# Side-chain changes in a minibinder against an NTF2 family protein

The starting design is a helical minibinder of 92 residues, and its target is a nuclear transport factor 2 (NTF2) family protein from Bacteroidota. All structures and effects on binding described here come from computational prediction, not from laboratory measurement.

Target sequence: MKQWKLAIAAVLIFSSTWNAGFAQTTAEEKAVAAVINKMFDAMRQADSVGIIQAFAANAHMETIAKTKQQTDTVRGNTVAQFASSITKQKAGALDERITIGAIHIDGNMATAWTPYQFYFNGQFSHCGVNSFQLVKLNGEWKIQYIIDTRRKDNCL

Starting binder sequence: MEEFMNSKAAELQSFGVLDEDEAKDFRKKGKKYIKHLRKYIKEQRSSPSGGGMTEEELQADVEEKMAAFVFQFVFIDPDFLDDEVMENLVNQ

The binder meets the target mainly through helix 3. Its Glu64 pairs with target Lys90, while Ala68, Phe71, Phe75 and Ile76 cover a surface that includes target Phe82, Leu94, Phe118 and Phe120. In the following loop, binder Phe80 lies against target His126 and Arg150 to Lys152. Helix 4 and the binder's tail reach target Phe120, Asn121 and Gln123.

Each variant is made from the best design so far, the incumbent, and compared with it. Changes always refer to the binder.

## 1. E64Q

Binder Glu64, in helix 3, forms a salt bridge with target Lys90. As long as E64Q is included, the binder is predicted to outbind the starting design, and this variant becomes the incumbent.

Gln64 has a similar shape and still rests against Lys90, but it is neutral and the salt bridge is gone. The contacts do not explain the gain.

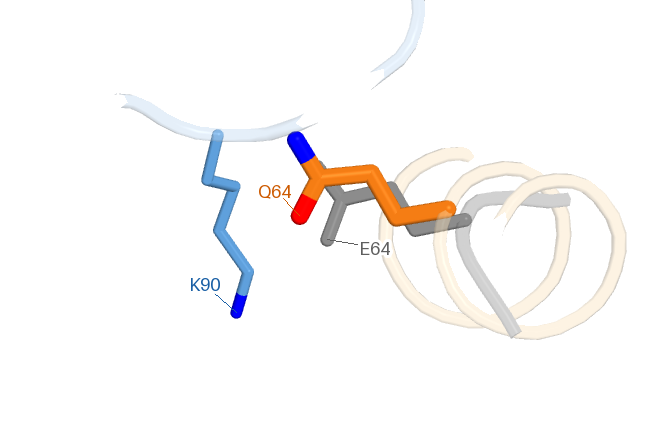
E64Q beside target Lys90, with the old side chain in gray, the new one in orange and the target in blue. Each close-up shows one of several predicted models, with close polar atoms joined by dashes; the text follows the consensus of the predictions, so the two can differ.

## 2. V17H

Binder Val17 sits in a loop and only grazes target Asn77 and Gln81. With V17H, the modelled association seems to hold, and the incumbent stays.

His17 lies against Gln81 and hydrogen-bonds to it. Such a bond may do little more than replace bonds to water.

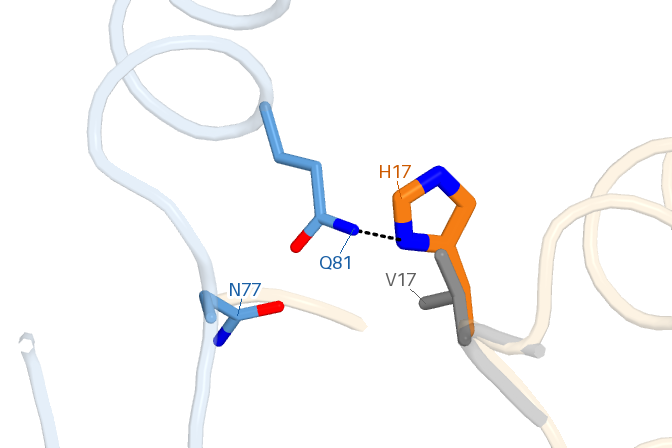
V17H with target Asn77 and Gln81.

## 3. K24E and I76G

Binder Lys24, in helix 2, has no lasting contact with the target. Ile76, in helix 3, nestles against target Phe118, Phe120 and His126, and its backbone hydrogen-bonds to Arg150. K24E and I76G on the binder: predicted binding far down against the incumbent.

The binder can no longer be placed reliably. Losing a hydrophobic side chain among aromatic rings is the likelier cause, though this pair alone cannot separate the changes.

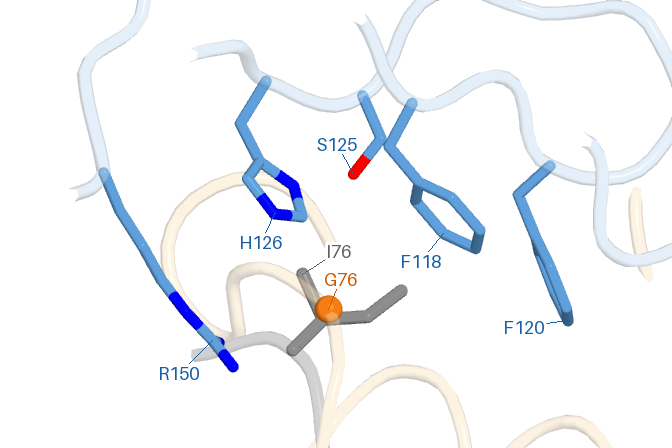
I76G with target Phe118, Phe120, His126 and Arg150.

## 4. I76G

Here binder Lys24 stays, and only Ile76, with its contacts to the target's rings, is replaced. The computed annotation for I76G is strongly affinity-reducing.

Again no dependable arrangement emerges, so I76G suffices for a large loss. Glycine probably leaves a cavity, and its flexibility may also loosen the end of the helix.

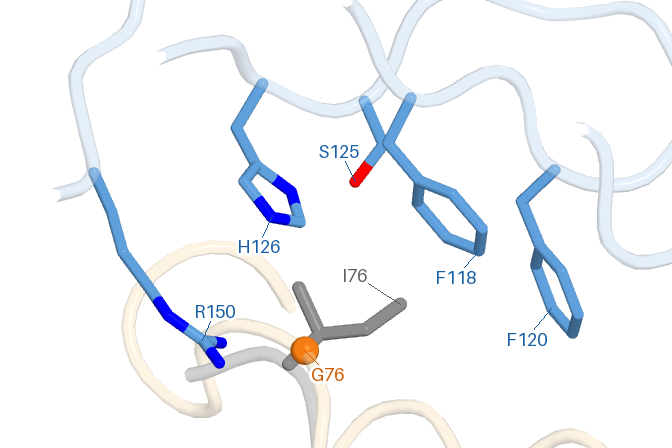
I76G among target Phe118, Phe120, Ser125, His126 and Arg150.

## 5. I76Y

Tyrosine puts a large ring where binder Ile76 meets target Phe118, Phe120 and His126. As long as I76Y is included, the binder is expected to underperform the incumbent by a wide margin.

Its position on the target becomes uncertain. An aromatic neighborhood need not have room for another ring, and tyrosine may be too bulky here.

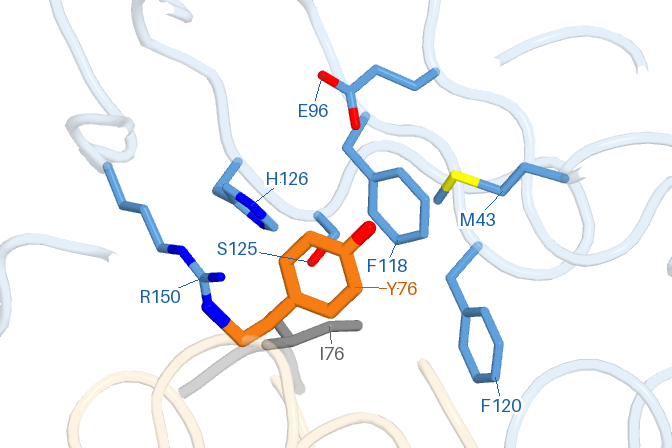
I76Y with target Met43, Glu96, Phe118, Phe120 and His126.

## 6. I76V

Valine shortens binder Ile76 by one carbon at the same cluster of target rings. With I76V, the modelled association seems to deteriorate, though less than with glycine or tyrosine.

Val76 keeps target Phe118, His126 and the backbone bond to Arg150, but loses Phe120. Its branching at the beta carbon, shared with isoleucine, plausibly preserves the fit, while the missing carbon costs reach.

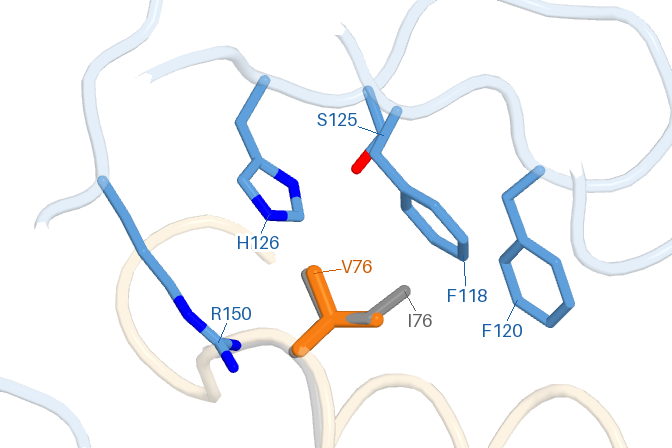
I76V with target Phe118, Phe120, His126 and Arg150.

## 7. P78D and Q92Y

Binder loop residue Pro78 brushes target Arg75, and the terminal Gln92 touches and hydrogen-bonds to target Asn121. P78D and Q92Y leave predicted binding flat against the incumbent, and neither is kept.

Asp78 forms salt bridges with target Lys68 and Arg75, while Tyr92 leans on Lys90 and Asn121 without the old hydrogen bond. Elsewhere, binder Lys65 comes near the like charge of target Lys90, and binder Asn88 loses a hydrogen bond to target Gln123. Gains and losses may cancel.

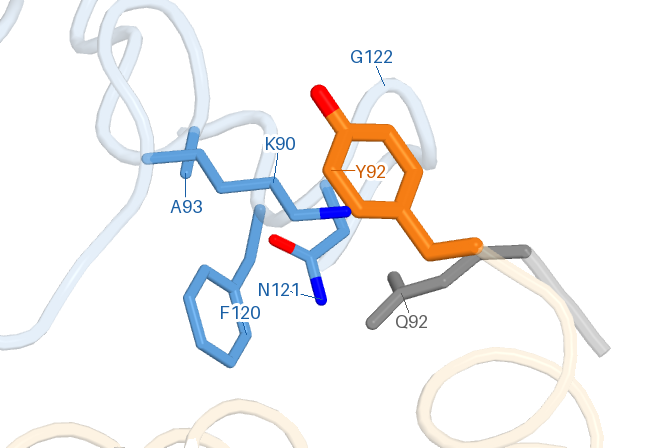
Q92Y with target Lys90, Phe120 and Asn121.

## 8. A67L and Q92T

Binder Ala67, in helix 3, makes a backbone hydrogen bond with target Gln89, and binder Gln92 bonds to target Asn121. The computed annotation for A67L with Q92T is affinity-neutral, so the incumbent stays.

Leu67 keeps the backbone bond and reaches target Lys88. Thr92 touches Asn121 and Gln123 but gives up the hydrogen bond. These shifts may be minor or may offset each other.

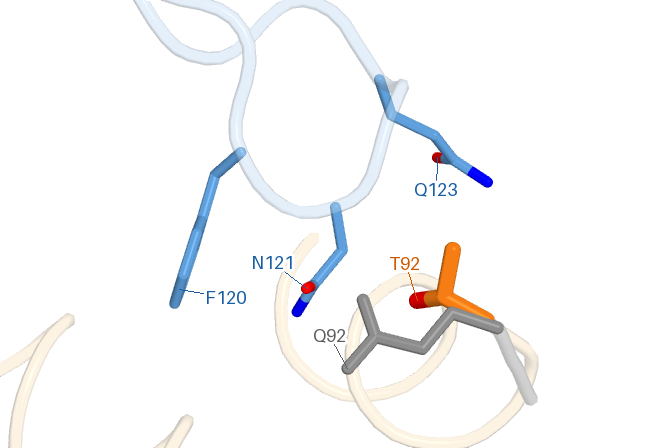
Q92T with target Phe120, Asn121 and Gln123.

## 9. A67Q

Binder Ala67, with its backbone bond to target Gln89, now changes alone. As long as A67Q is included, predicted binding tracks the incumbent closely, and the change is not kept.

Like leucine, Gln67 retains the bond and meets target Lys88. Simply reaching that lysine appears to be worth little.

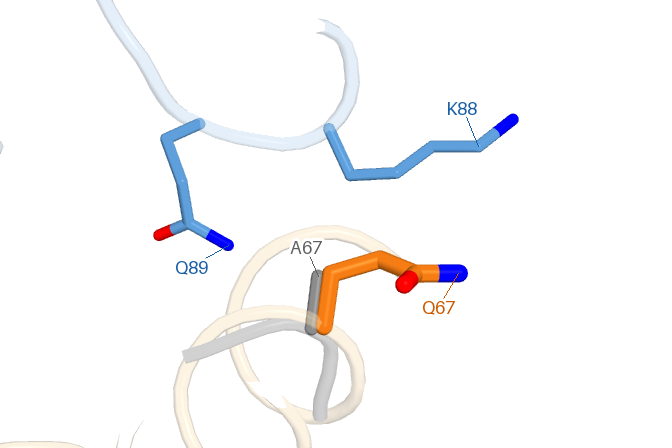
A67Q with target Lys88 and Gln89.

## 10. A68L and Q72N

In binder helix 3, Ala68 sits against target Phe120, and Gln72 skims Phe120 and Ser125. With A68L and Q72N, the modelled association seems to deteriorate sharply.

There is no trustworthy complex to inspect. Leucine may crowd Phe120, or asparagine, a poor helix former, may weaken helix 3. Neither change is tested alone.

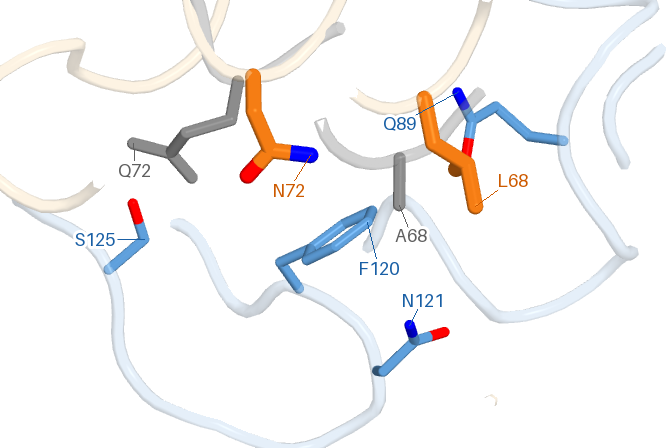
A68L and Q72N with target Gln89, Phe120, Asn121 and Ser125.

## 11. I76M

Methionine offers an unbranched hydrophobic chain where binder Ile76 touches target Phe118, Phe120 and His126. I76M on the binder: predicted binding far down against the incumbent.

The binder finds no well-defined placement. Since valine fares better than methionine, a compact branched shape seems to matter beyond hydrophobicity alone.

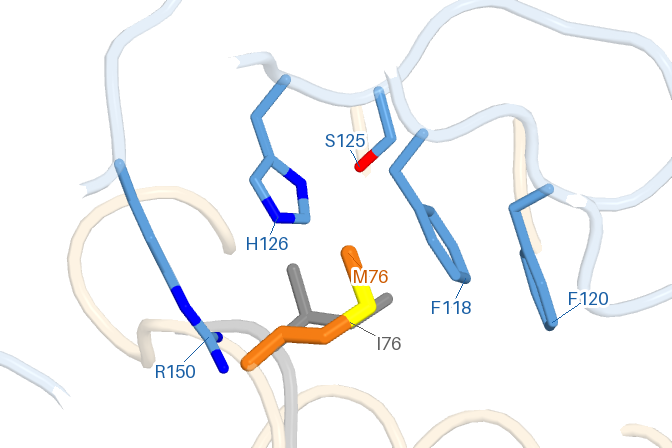
I76M with target Phe118, Phe120, His126 and Arg150.

## 12. F80W and Q92N

In the incumbent, loop residue Phe80 contacts target His126 and Lys152, and Gln92 bonds to target Asn121. The computed annotation for F80W with Q92N is affinity-enhancing, and both join E64Q in the new incumbent.

Trp80 spans target His126, Arg150 and Lys152, whereas Asn92 makes only faint contact with Asn121 and Gln123. A broad indole ring suits histidine and long cationic side chains, which offers a plausible reason, but the credit belongs to the pair.

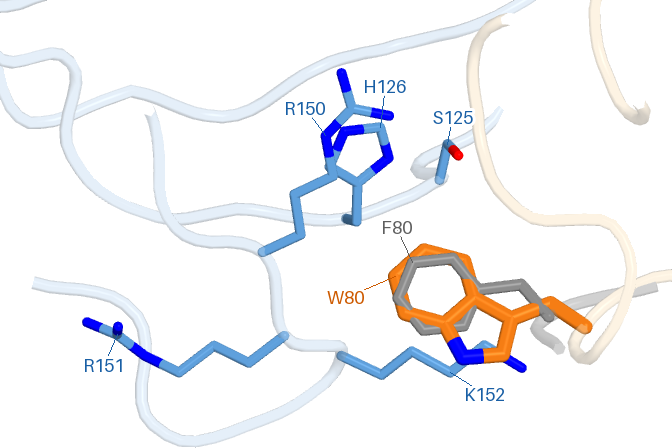
F80W with target His126, Arg150, Arg151 and Lys152.

## 13. D21S

Binder Asp21, in helix 2, forms a salt bridge with target Lys68 in the incumbent. As long as D21S is included, binding is expected to stay close to that of the incumbent, which is retained.

Ser21 has no persistent target contact. The bridge apparently contributes little, as is common where water competes for charged groups.

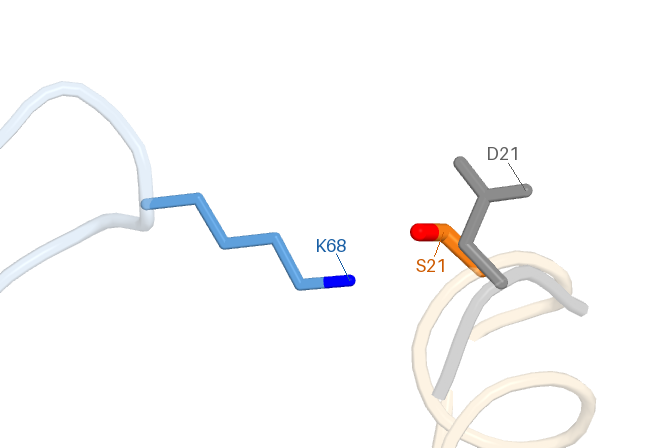
D21S with target Lys68.

## 14. A67Y and D79E

Binder Ala67 now touches target Lys88 as well as bonding to Gln89, while binder loop residue Asp79 has no regular partner on the target. With A67Y and D79E, the modelled association seems to improve, and both are carried forward.

Tyr67 keeps the same partners, and Glu79 reaches target Lys68, which also gains a salt bridge with binder Asp25. Binder Gln64 loses a hydrogen bond to the backbone of target Lys88, and binder Phe71 loses contact with target Ser85. The gain could come from tyrosine covering Lys88 more fully, from the acidic groups around Lys68, or from both.

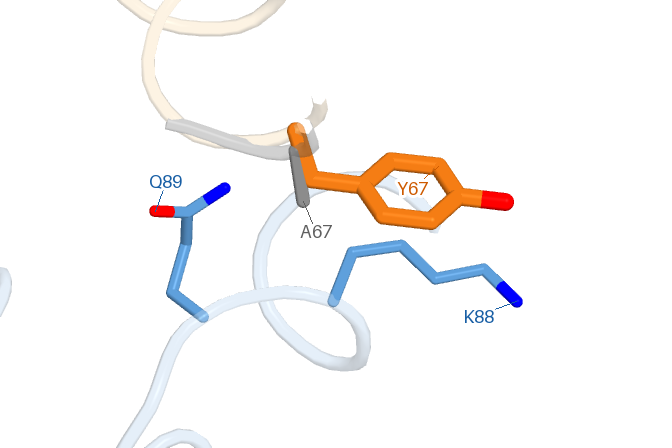
A67Y with target Lys88 and Gln89.

## 15. A68I and I76Y

Binder Ala68 rests on target Phe120. Binder Ile76 contacts target Phe118, Phe120 and His126, with backbone bonds to Arg75 and Arg150. A68I and I76Y send predicted binding far below that of the incumbent.

The complex is too uncertain to assign contacts. I76Y alone causes a large loss in variant 5, so this result says little about isoleucine at position 68.

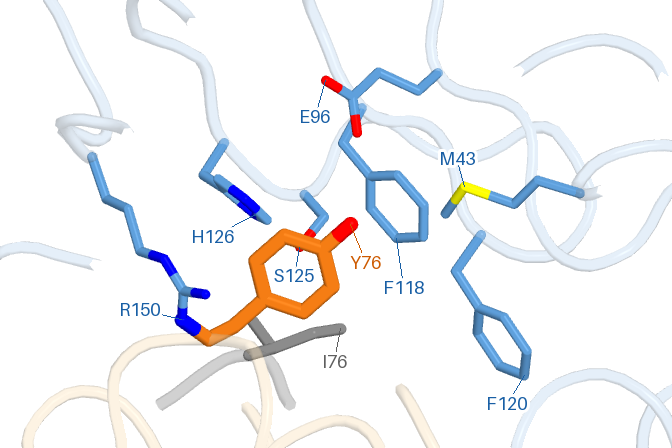
I76Y among target Met43, Glu96, Phe118, Phe120 and His126.

## The best design and what the target wants

The best design is variant 14, carrying E64Q, A67Y, D79E, F80W and Q92N. It is predicted to bind far better than the start, and its interface is modelled with confidence.

Final binder sequence: MEEFMNSKAAELQSFGVLDEDEAKDFRKKGKKYIKHLRKYIKEQRSSPSGGGMTEEELQADVEQKMYAFVFQFVFIDPEWLDDEVMENLVNN

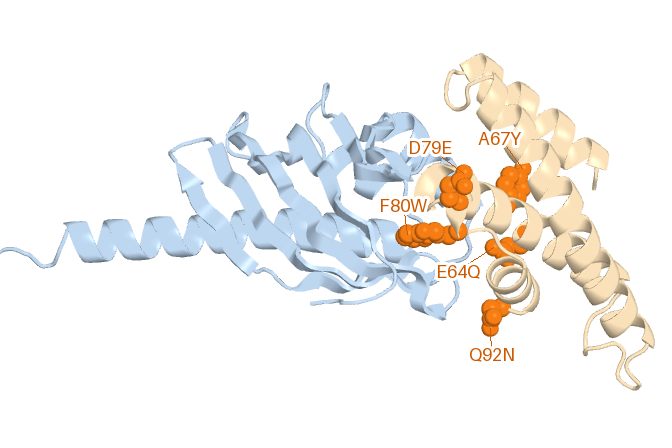
The final complex, with the target in pale blue, the binder in pale orange and side chains that differ from the start as orange spheres.

The predictions favor a closely fitted hydrophobic face over target Phe82, Leu94, Phe118 and Phe120. Binder position 76 is the clearest case: isoleucine does best, valine falls short, and glycine, methionine and tyrosine should be avoided. Binder Phe71, Phe75 and Leu89 also cover this surface, though they are never varied. Alanine is the cautious choice at 68, where larger residues are tried only alongside other changes.

Around that core, the predictions favor neutral glutamine at binder position 64, beside target Lys90. They also favor tryptophan at 80, against target His126 and Arg150 to Lys152, together with asparagine at 92, and tyrosine at 67, against target Lys88, together with glutamate at 79. Positions 67 and 92 accept varied side chains. An extra salt bridge or hydrogen bond at the edge is not in itself a reason to expect tighter binding.